# Designing a minibinder against an Actinomycetes DUF3263 domain-containing protein

Target sequence: MERDESGADAAAPGDGLTDQDRAVLDIARRAWAGPGAKERAIRERLGISPTRYYQLLNALLDDPRALAHDPVTVNRLRRTRDTHRTHR

Starting binder: MMSEEERERRERAKREIARLLRRLKREMVRAIRRGEDEEEIRLYYLDPFIEEVRRRLPEFSVDELLDLIEEVPWEEGFDFSSLYEEEARRRRRR

Computed backbone of the complex, before any changes:
Amino acid sequence: MERDESGADAAAPGDGLTDQDRAVLDIARRAWAGPGAKERAIRERLGISPTRYYQLLNALLDDPRALAHDPVTVNRLRRTRDTHRTHR
Amino acid sequence: MMSEEERERRERAKREIARLLRRLKREMVRAIRRGEDEEEIRLYYLDPFIEEVRRRLPEFSVDELLDLIEEVPWEEGFDFSSLYEEEARRRRRR
């Protein structure tokens, strides 16, 4: 009853995203108890450093494929970044 | 093992990266002390740092530069999450 049937045999529109890209966005959308907990999750779940994680995340925020995949997270983080970028 | 020429090139790159990382560290510490949010600091300050590293070391790809950054022991005595949490605790207690 709660399953949406696929009317289109859908190909995923986010085919350009790697599993790592999706995992980066998943980490980014979660609430963490603090930066320490977040960094531990980054290292344990992704196997990368926090520096590489944030470099990847910044690139994803400018990627239309990431916006299509998770518009709520991407738009939120764009607004966070815009606190420093934009003064009109 | 890597050649003498490659080792020399990488060591020069790491010295340059270390210099730039010390500057980034100072900027992030100032931002933490101003009370800027953790995500704001990480998202805002990292891109200018990476761009400067790329300008100074154009012979390396971005992936190579990120590997070299991780090889530099710049985080010894500087742990962003610990520093951020310490400063946040200080502000909340007062």
């Amino acid at each position: 009853m709660e399953r949406d049937e696929s009317g289109a045999d859908a190909a995923a529109p986010g085919d350009g995203l790697t599993d790592q890209d999706r995992a980066v966005l998943d980490i980014a959308r979660r609430a963490w108890a603090g930066p320490g907990a977040k960094e531990r999750a980054i290292r344990e779940r992704l196997g990368i450093s926090p520096t590489r994680y944030y470099q990847l995340l910044n690139a994803l925020l400018d990627d239309p494929r990431a916006l299509a995949h998770d518009p709520v997270t991407v738009n939120r983080l764009r607004r966070t970044r815009d606190t420093h970028r934009t003064h009109r | 093992m890597m050649s003498e020429e490659e080792r020399e090139r990488r060591e020069r790159a790491k010295r340059e990266i270390a210099r730039l990382l010390r500057r980034l560290k100072r900027e992030m510490v100032r931002a933490i002390r101003r009370g800027e949010d953790e995500e704001e600091i990480r998202l805002y300050y990292l891109d200018p740092f990476i761009e400067e590293v790329r300008r100074r070391l154009p012979e390396f790809s971005v992936d190579e530069l990120l590997d070299l950054i991780e090889e530099v022991p710049w985080e010894e005595g500087f742990d962003f999450s610990s520093l951020y949490e310490e400063e946040a605790r200080r502000r909340r207690r007062r």

Every structure and outcome here is a computed prediction, not a laboratory measurement.

## Candidate 1

Q: How does the starting binder fare with phenylalanine in place of Pro73 and alanine in place of Ser81?

A: It ranks higher, and both mutations are kept. In helix 4, Ala81 still rests against target Pro35 but gives up serine's hydrogen bond to target Glu39. Phe73 only grazes target Thr51, which binder Ile50 now contacts. Removing a proline may help helix 3, though neither mutation is tested alone.

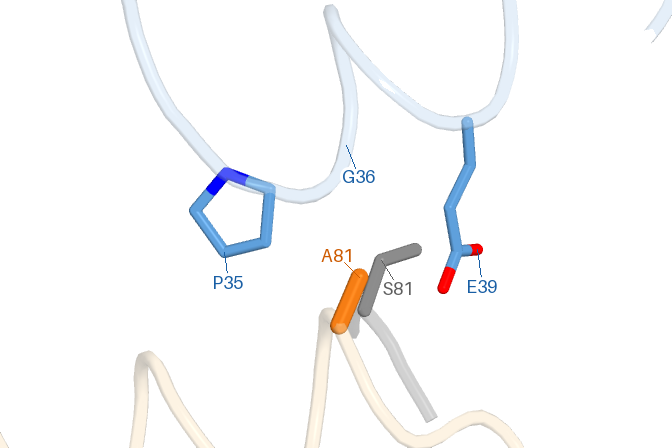
Alanine (orange) in place of Ser81 (gray), with target Pro35, Gly36 and Glu39 (blue). In every panel, a dashed line is a polar contact in that particular model; some don't hold up in repeat predictions, and the text doesn't count them.

## Candidate 2

Q: What follows from aspartate in place of Glu36, valine in place of Arg42 and glycine in place of Glu70?

A: Predicted affinity is far lower than for the best design so far. The old residues bonded to target His84, Glu39 and Arg43, respectively. The new complex cannot be modelled reliably, so its contacts cannot show which loss matters.

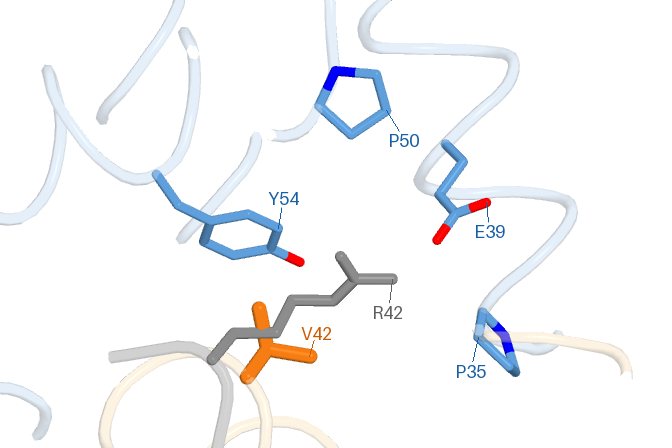
Valine in place of Arg42, with target Glu39 and Tyr54.

## Candidate 3

Q: What happens with glutamine in place of Glu40 and glycine in place of Asp47, both in helix 2?

A: The pair is predicted to weaken binding. Gln40 keeps target Thr80 but loses Thr83 and His84, while Gly47 hardly reaches target Asn58, where aspartate rested. Glycine may also loosen the helix.

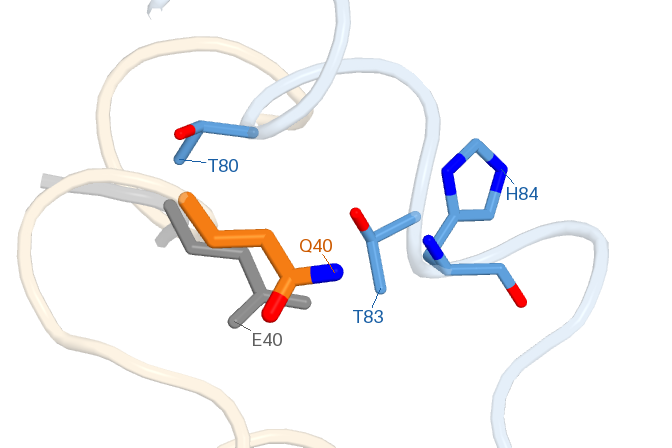
Glutamine in place of Glu40, with target Thr80, Thr83 and His84.

## Candidate 4

Q: How does the binder respond to aspartate in place of Glu39, proline in place of Arg42 and tyrosine in place of Phe60?

A: It ranks far lower. The shorter Asp39 loses the salt bridges to target Lys38 and Arg76. Pro42 still meets target Tyr54 but cannot pair with target Glu39, and may distort helix 2. Loop position 60 has no lasting target contact either way.

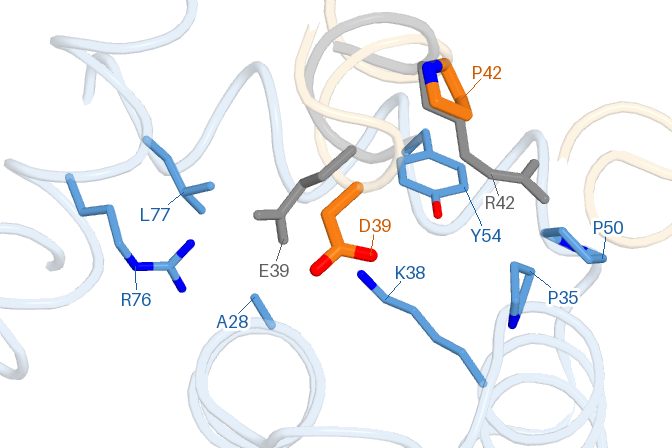
Aspartate in place of Glu39 and proline in place of Arg42, with target Lys38, Tyr54 and Arg76.

## Candidate 5

Q: What if helix 2 carries aspartate in place of Glu39, histidine in place of Arg42, methionine in place of Leu43 and valine in place of Tyr44?

A: These mutations are predicted to destabilize the complex greatly. Asp39 pairs with target Lys38 and hydrogen-bonds to Tyr54 but again misses Arg76, suggesting that glutamate's reach matters. His42 loses the salt bridge to target Glu39, and Met43 loses target Leu57 and Asn58. Val44 still touches target His84.

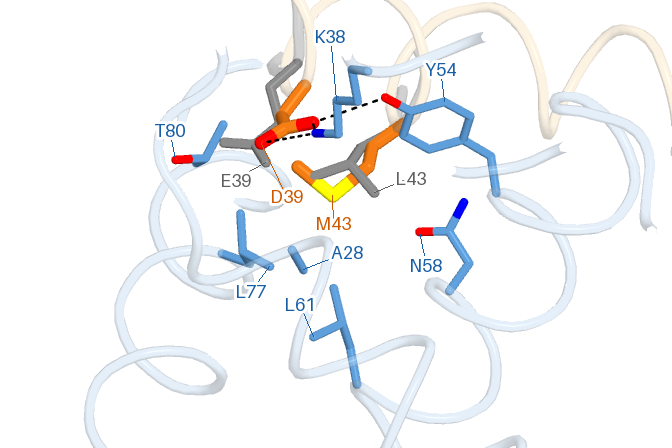
Methionine in place of Leu43 and aspartate in place of Glu39, with target Lys38, Tyr54 and Leu77.

## Candidate 6

Q: What is the effect of tryptophan in place of Glu40 and glycine in place of Tyr44?

A: Predicted affinity is much lower. Trp40 retains target Thr80 and His84, but Gly44 scarcely reaches that histidine. Losing the tyrosine ring and making helix 2 more flexible are plausible causes, though tryptophan may contribute.

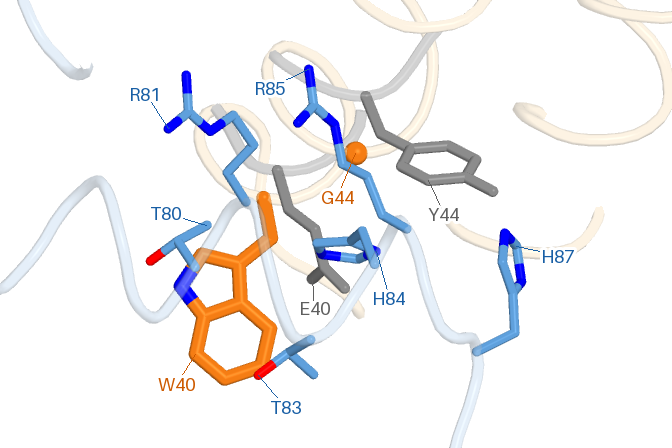
Tryptophan in place of Glu40 and glycine in place of Tyr44, with target Thr80 and His84.

## Candidate 7

Q: What comes of valine in place of Arg42, arginine in place of Pro48, aspartate in place of Glu51 and serine in place of Asp79?

A: The set is predicted to strengthen binding and is carried forward. Val42 stays against target Tyr54 without arginine's salt bridge to target Glu39. Loop residue Ser79 removes a negative charge near that glutamate, which gains a backbone hydrogen bond with binder Ala81. Positions 48 and 51 make no steady target contact. Less repulsion and a more regular helix 2 without proline could both help. Valine alone therefore seems unlikely to explain candidate 2.

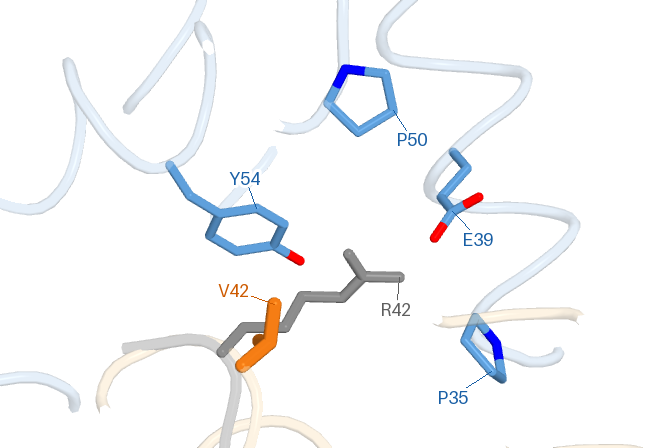
Valine in place of Arg42, with target Pro35, Glu39 and Tyr54.

## Candidate 8

Q: How does the design fare with glutamine in place of Glu40, leucine in place of Val62 and aspartate in place of Glu70?

A: It ranks higher and becomes the best design so far. In helix 3, Leu62 settles against target Gln55, which valine only brushed. Asp70 exchanges a salt bridge with target Arg43 for hydrogen bonds to target Ser49 and Thr51, whose hydroxyls suit a carboxylate. Gln40 keeps target Thr80 and His84 but loses Thr83, so the gain plausibly comes from helix 3.

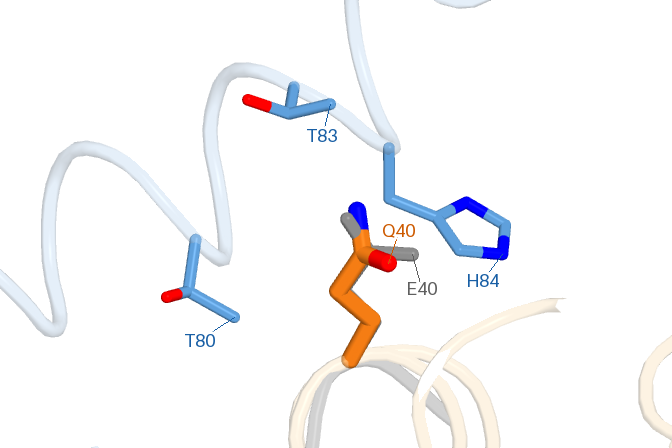
Glutamine in place of Glu40, with target Thr80, Thr83 and His84.

## Candidate 9

Q: What happens with asparagine in place of Asp63, isoleucine in place of Leu68 and alanine in place of Glu87?

A: The combination is predicted to impair binding. In helix 3, neutral Asn63 keeps the backbone hydrogen bond to target Arg52 but loses the salt bridge. That is the likeliest cause, since positions 68 and 87 lie outside the interface.

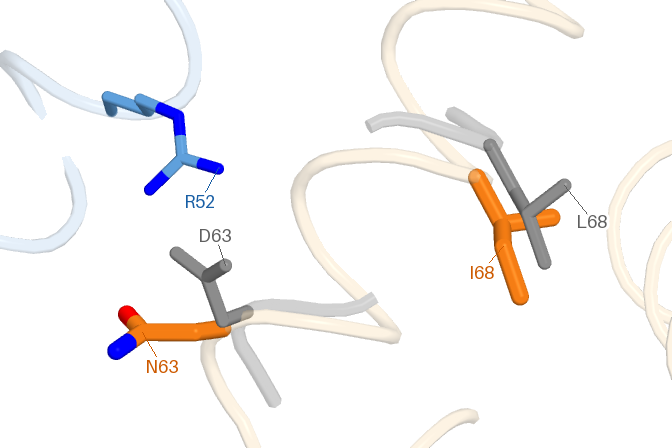
Asparagine in place of Asp63 and isoleucine in place of Leu68, with target Arg52.

## Candidate 10

Q: What about proline in place of Arg22 together with asparagine in place of Asp63?

A: Predicted affinity is lower. Asn63 offers target Arg52 a hydrogen bond instead of a salt bridge, and binder Leu62 loses target Gln55. This again suggests that charge matters at 63, although Pro22, which is off the interface, could disturb helix 1.

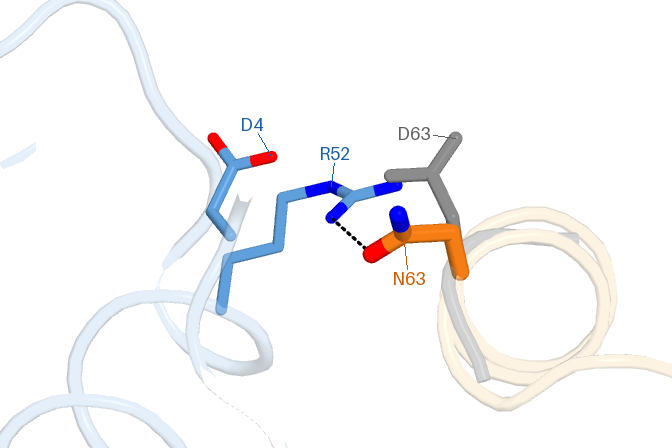
Asparagine in place of Asp63, with target Asp4 and Arg52.

## Candidate 11

Q: What results from isoleucine in place of Glu38, arginine in place of Tyr44, glycine in place of Ala81 and aspartate in place of Glu85?

A: They are predicted to weaken binding sharply. Arg44 leaves target His84 and Arg85 for target Arg81, and binder Glu36 and Tyr45 also lose His84. Gly81 no longer rests on target Pro35, although Ile38 does, and Asp85 loses a faint contact with target Gly36. As in candidate 6, disruption around His84 may be costly.

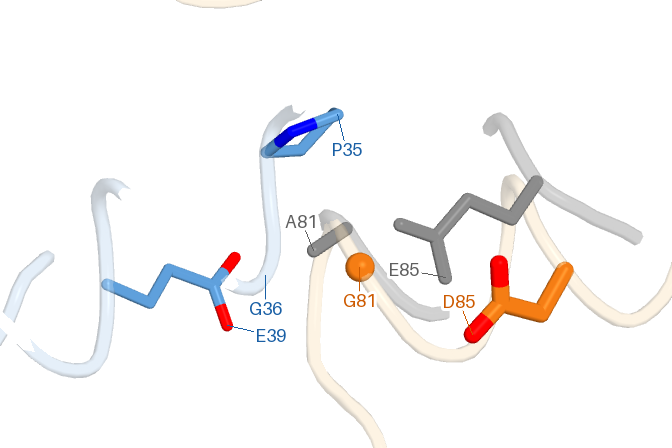
Glycine in place of Ala81 and aspartate in place of Glu85, with target Pro35, Gly36 and Glu39.

## Candidate 12

Q: What if helix 4 has valine in place of Ala88 and lysine in place of Arg90?

A: Predicted affinity is essentially unchanged, and neither mutation is kept. Both are modest substitutions at positions with no lasting target contact before or after.

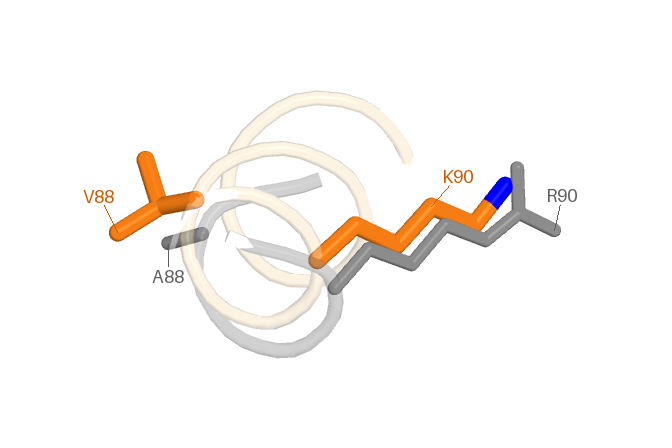
Valine in place of Ala88 and lysine in place of Arg90, with no target residue close enough to draw.

## Candidate 13

Q: How does the binder respond to phenylalanine in place of Val42 and glutamate in place of Asp70?

A: It ranks lower. Phe42 reaches target Pro35 as well as Tyr54, but binder Ala81 loses its backbone hydrogen bond to target Glu39, perhaps through crowding. Glu70 regains target Arg43 at the expense of the hydrogen bonds to Ser49 and Thr51. Either exchange could be responsible.

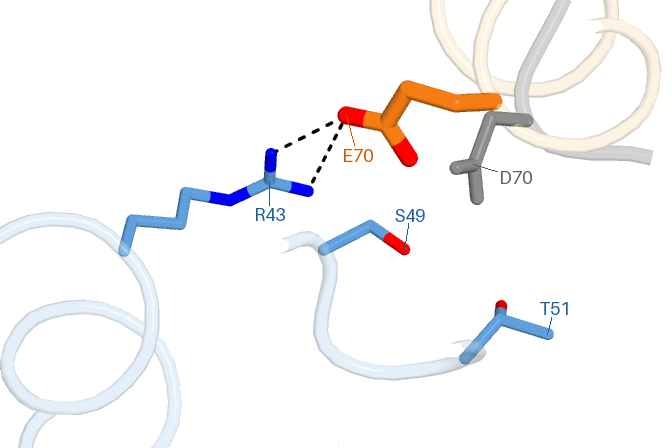
Glutamate in place of Asp70, with target Arg43, Ser49 and Thr51.

## Candidate 14

Q: What follows from isoleucine in place of Val29, aspartate in place of Glu38, glutamate in place of Gln40 and methionine in place of Asp47?

A: The candidate ranks about level with the best design so far and is set aside. Met47 keeps target Asn58 and adds Tyr54 and Gln55, while Asp38 nearly loses target Pro35 and Glu40 loses target His84. These gains and losses may cancel. Position 29, in helix 1, stays off the interface.

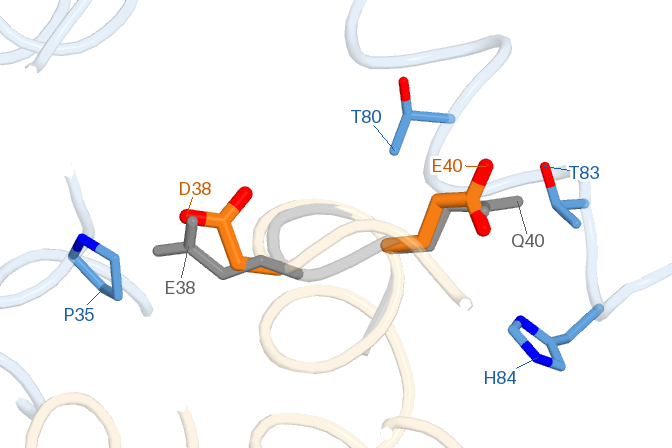
Glutamate in place of Gln40 and aspartate in place of Glu38, with target Pro35, Thr80 and His84.

## Candidate 15

Q: What is the effect of phenylalanine in place of Glu38, isoleucine in place of Leu68 and tyrosine in place of Leu83?

A: Predicted binding is about the same, so none is adopted. Phe38 lies against target Pro35 as glutamate did, and positions 68 and 83 do not engage the target. Shifts elsewhere may balance out: binder Glu39 loses its salt bridge to target Lys38, binder Leu43 gains target Leu77, and target Glu39 hydrogen-bonds with binder Ser79 instead of Ala81.

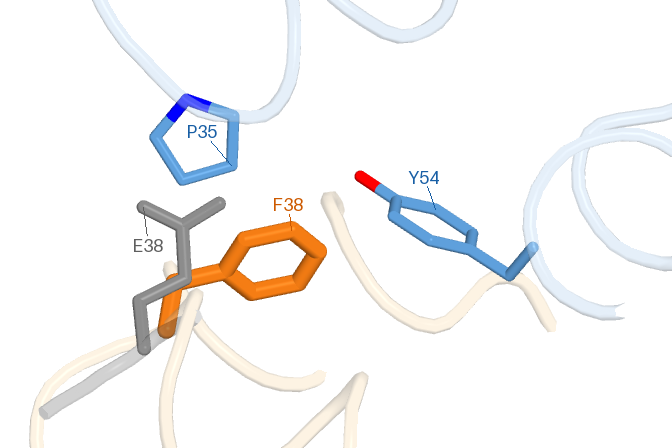
Phenylalanine in place of Glu38, with target Pro35 and Tyr54.

## Candidate 16

Q: What happens with arginine in place of Leu62 and alanine in place of Asp67?

A: The pair is predicted to destabilize the complex. Arg62 hydrogen-bonds to target Gln55 where leucine nestled against it. Ala67 loses the salt bridge to target Arg52, and binder Asp63 loses its backbone hydrogen bond there. A looser hold on Arg52 would fit candidates 9 and 10.

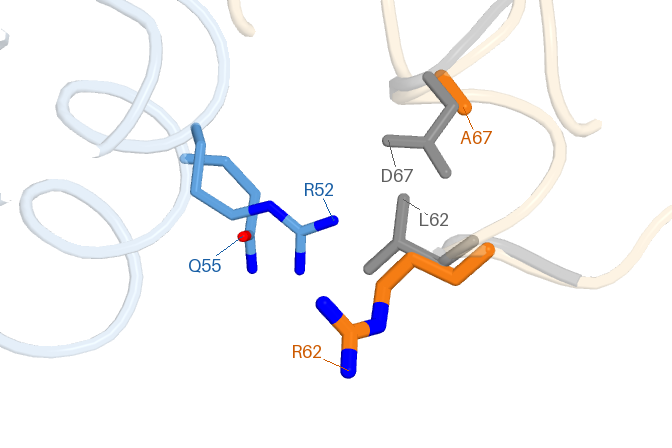
Arginine in place of Leu62 and alanine in place of Asp67, with target Arg52 and Gln55.

## The final design and what the target wants

Candidate 8, which includes the mutations of candidates 1 and 7, is the best overall. It ranks far higher than the start, with a confidently predicted interface.

Final binder: MMSEEERERRERAKREIARLLRRLKREMVRAIRRGEDEEQIVLYYLDRFIDEVRRRLPEFSLDELLDLIDEVFWEEGFSFASLYEEEARRRRRR

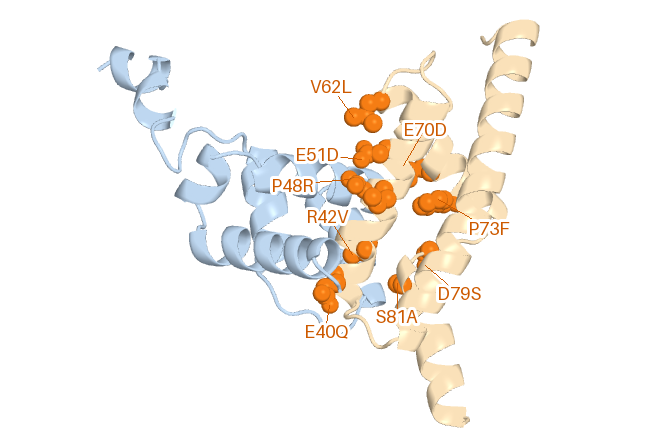
The final complex, with the target pale blue, the binder pale orange and mutated side chains as orange spheres.

The predictions favor an interface carried by binder helices 2 and 3, though individual preferences are inferences because mutations always come in groups. In helix 2, they favor glutamate at 39 to reach target Lys38 and Arg76, compact valine at 42 against target Tyr54, leucine at 43 against target Tyr54 and Leu57, and tyrosine at 44 beside target His84.

In helix 3, they favor leucine at 62 against target Gln55, negative charges at 63 and 67 for target Arg52, and aspartate at 70 for target Ser49 and Thr51. Target Pro35 and Glu39 appear to suit a binder with neutral serine at 79 and alanine at 81. Binder position 38 seems tolerant, and 40 accepts glutamate or glutamine.

The predictions argue against shortening binder Glu39, replacing Tyr44, putting glycine or proline into helix 2, or neutralizing the aspartates that face target Arg52.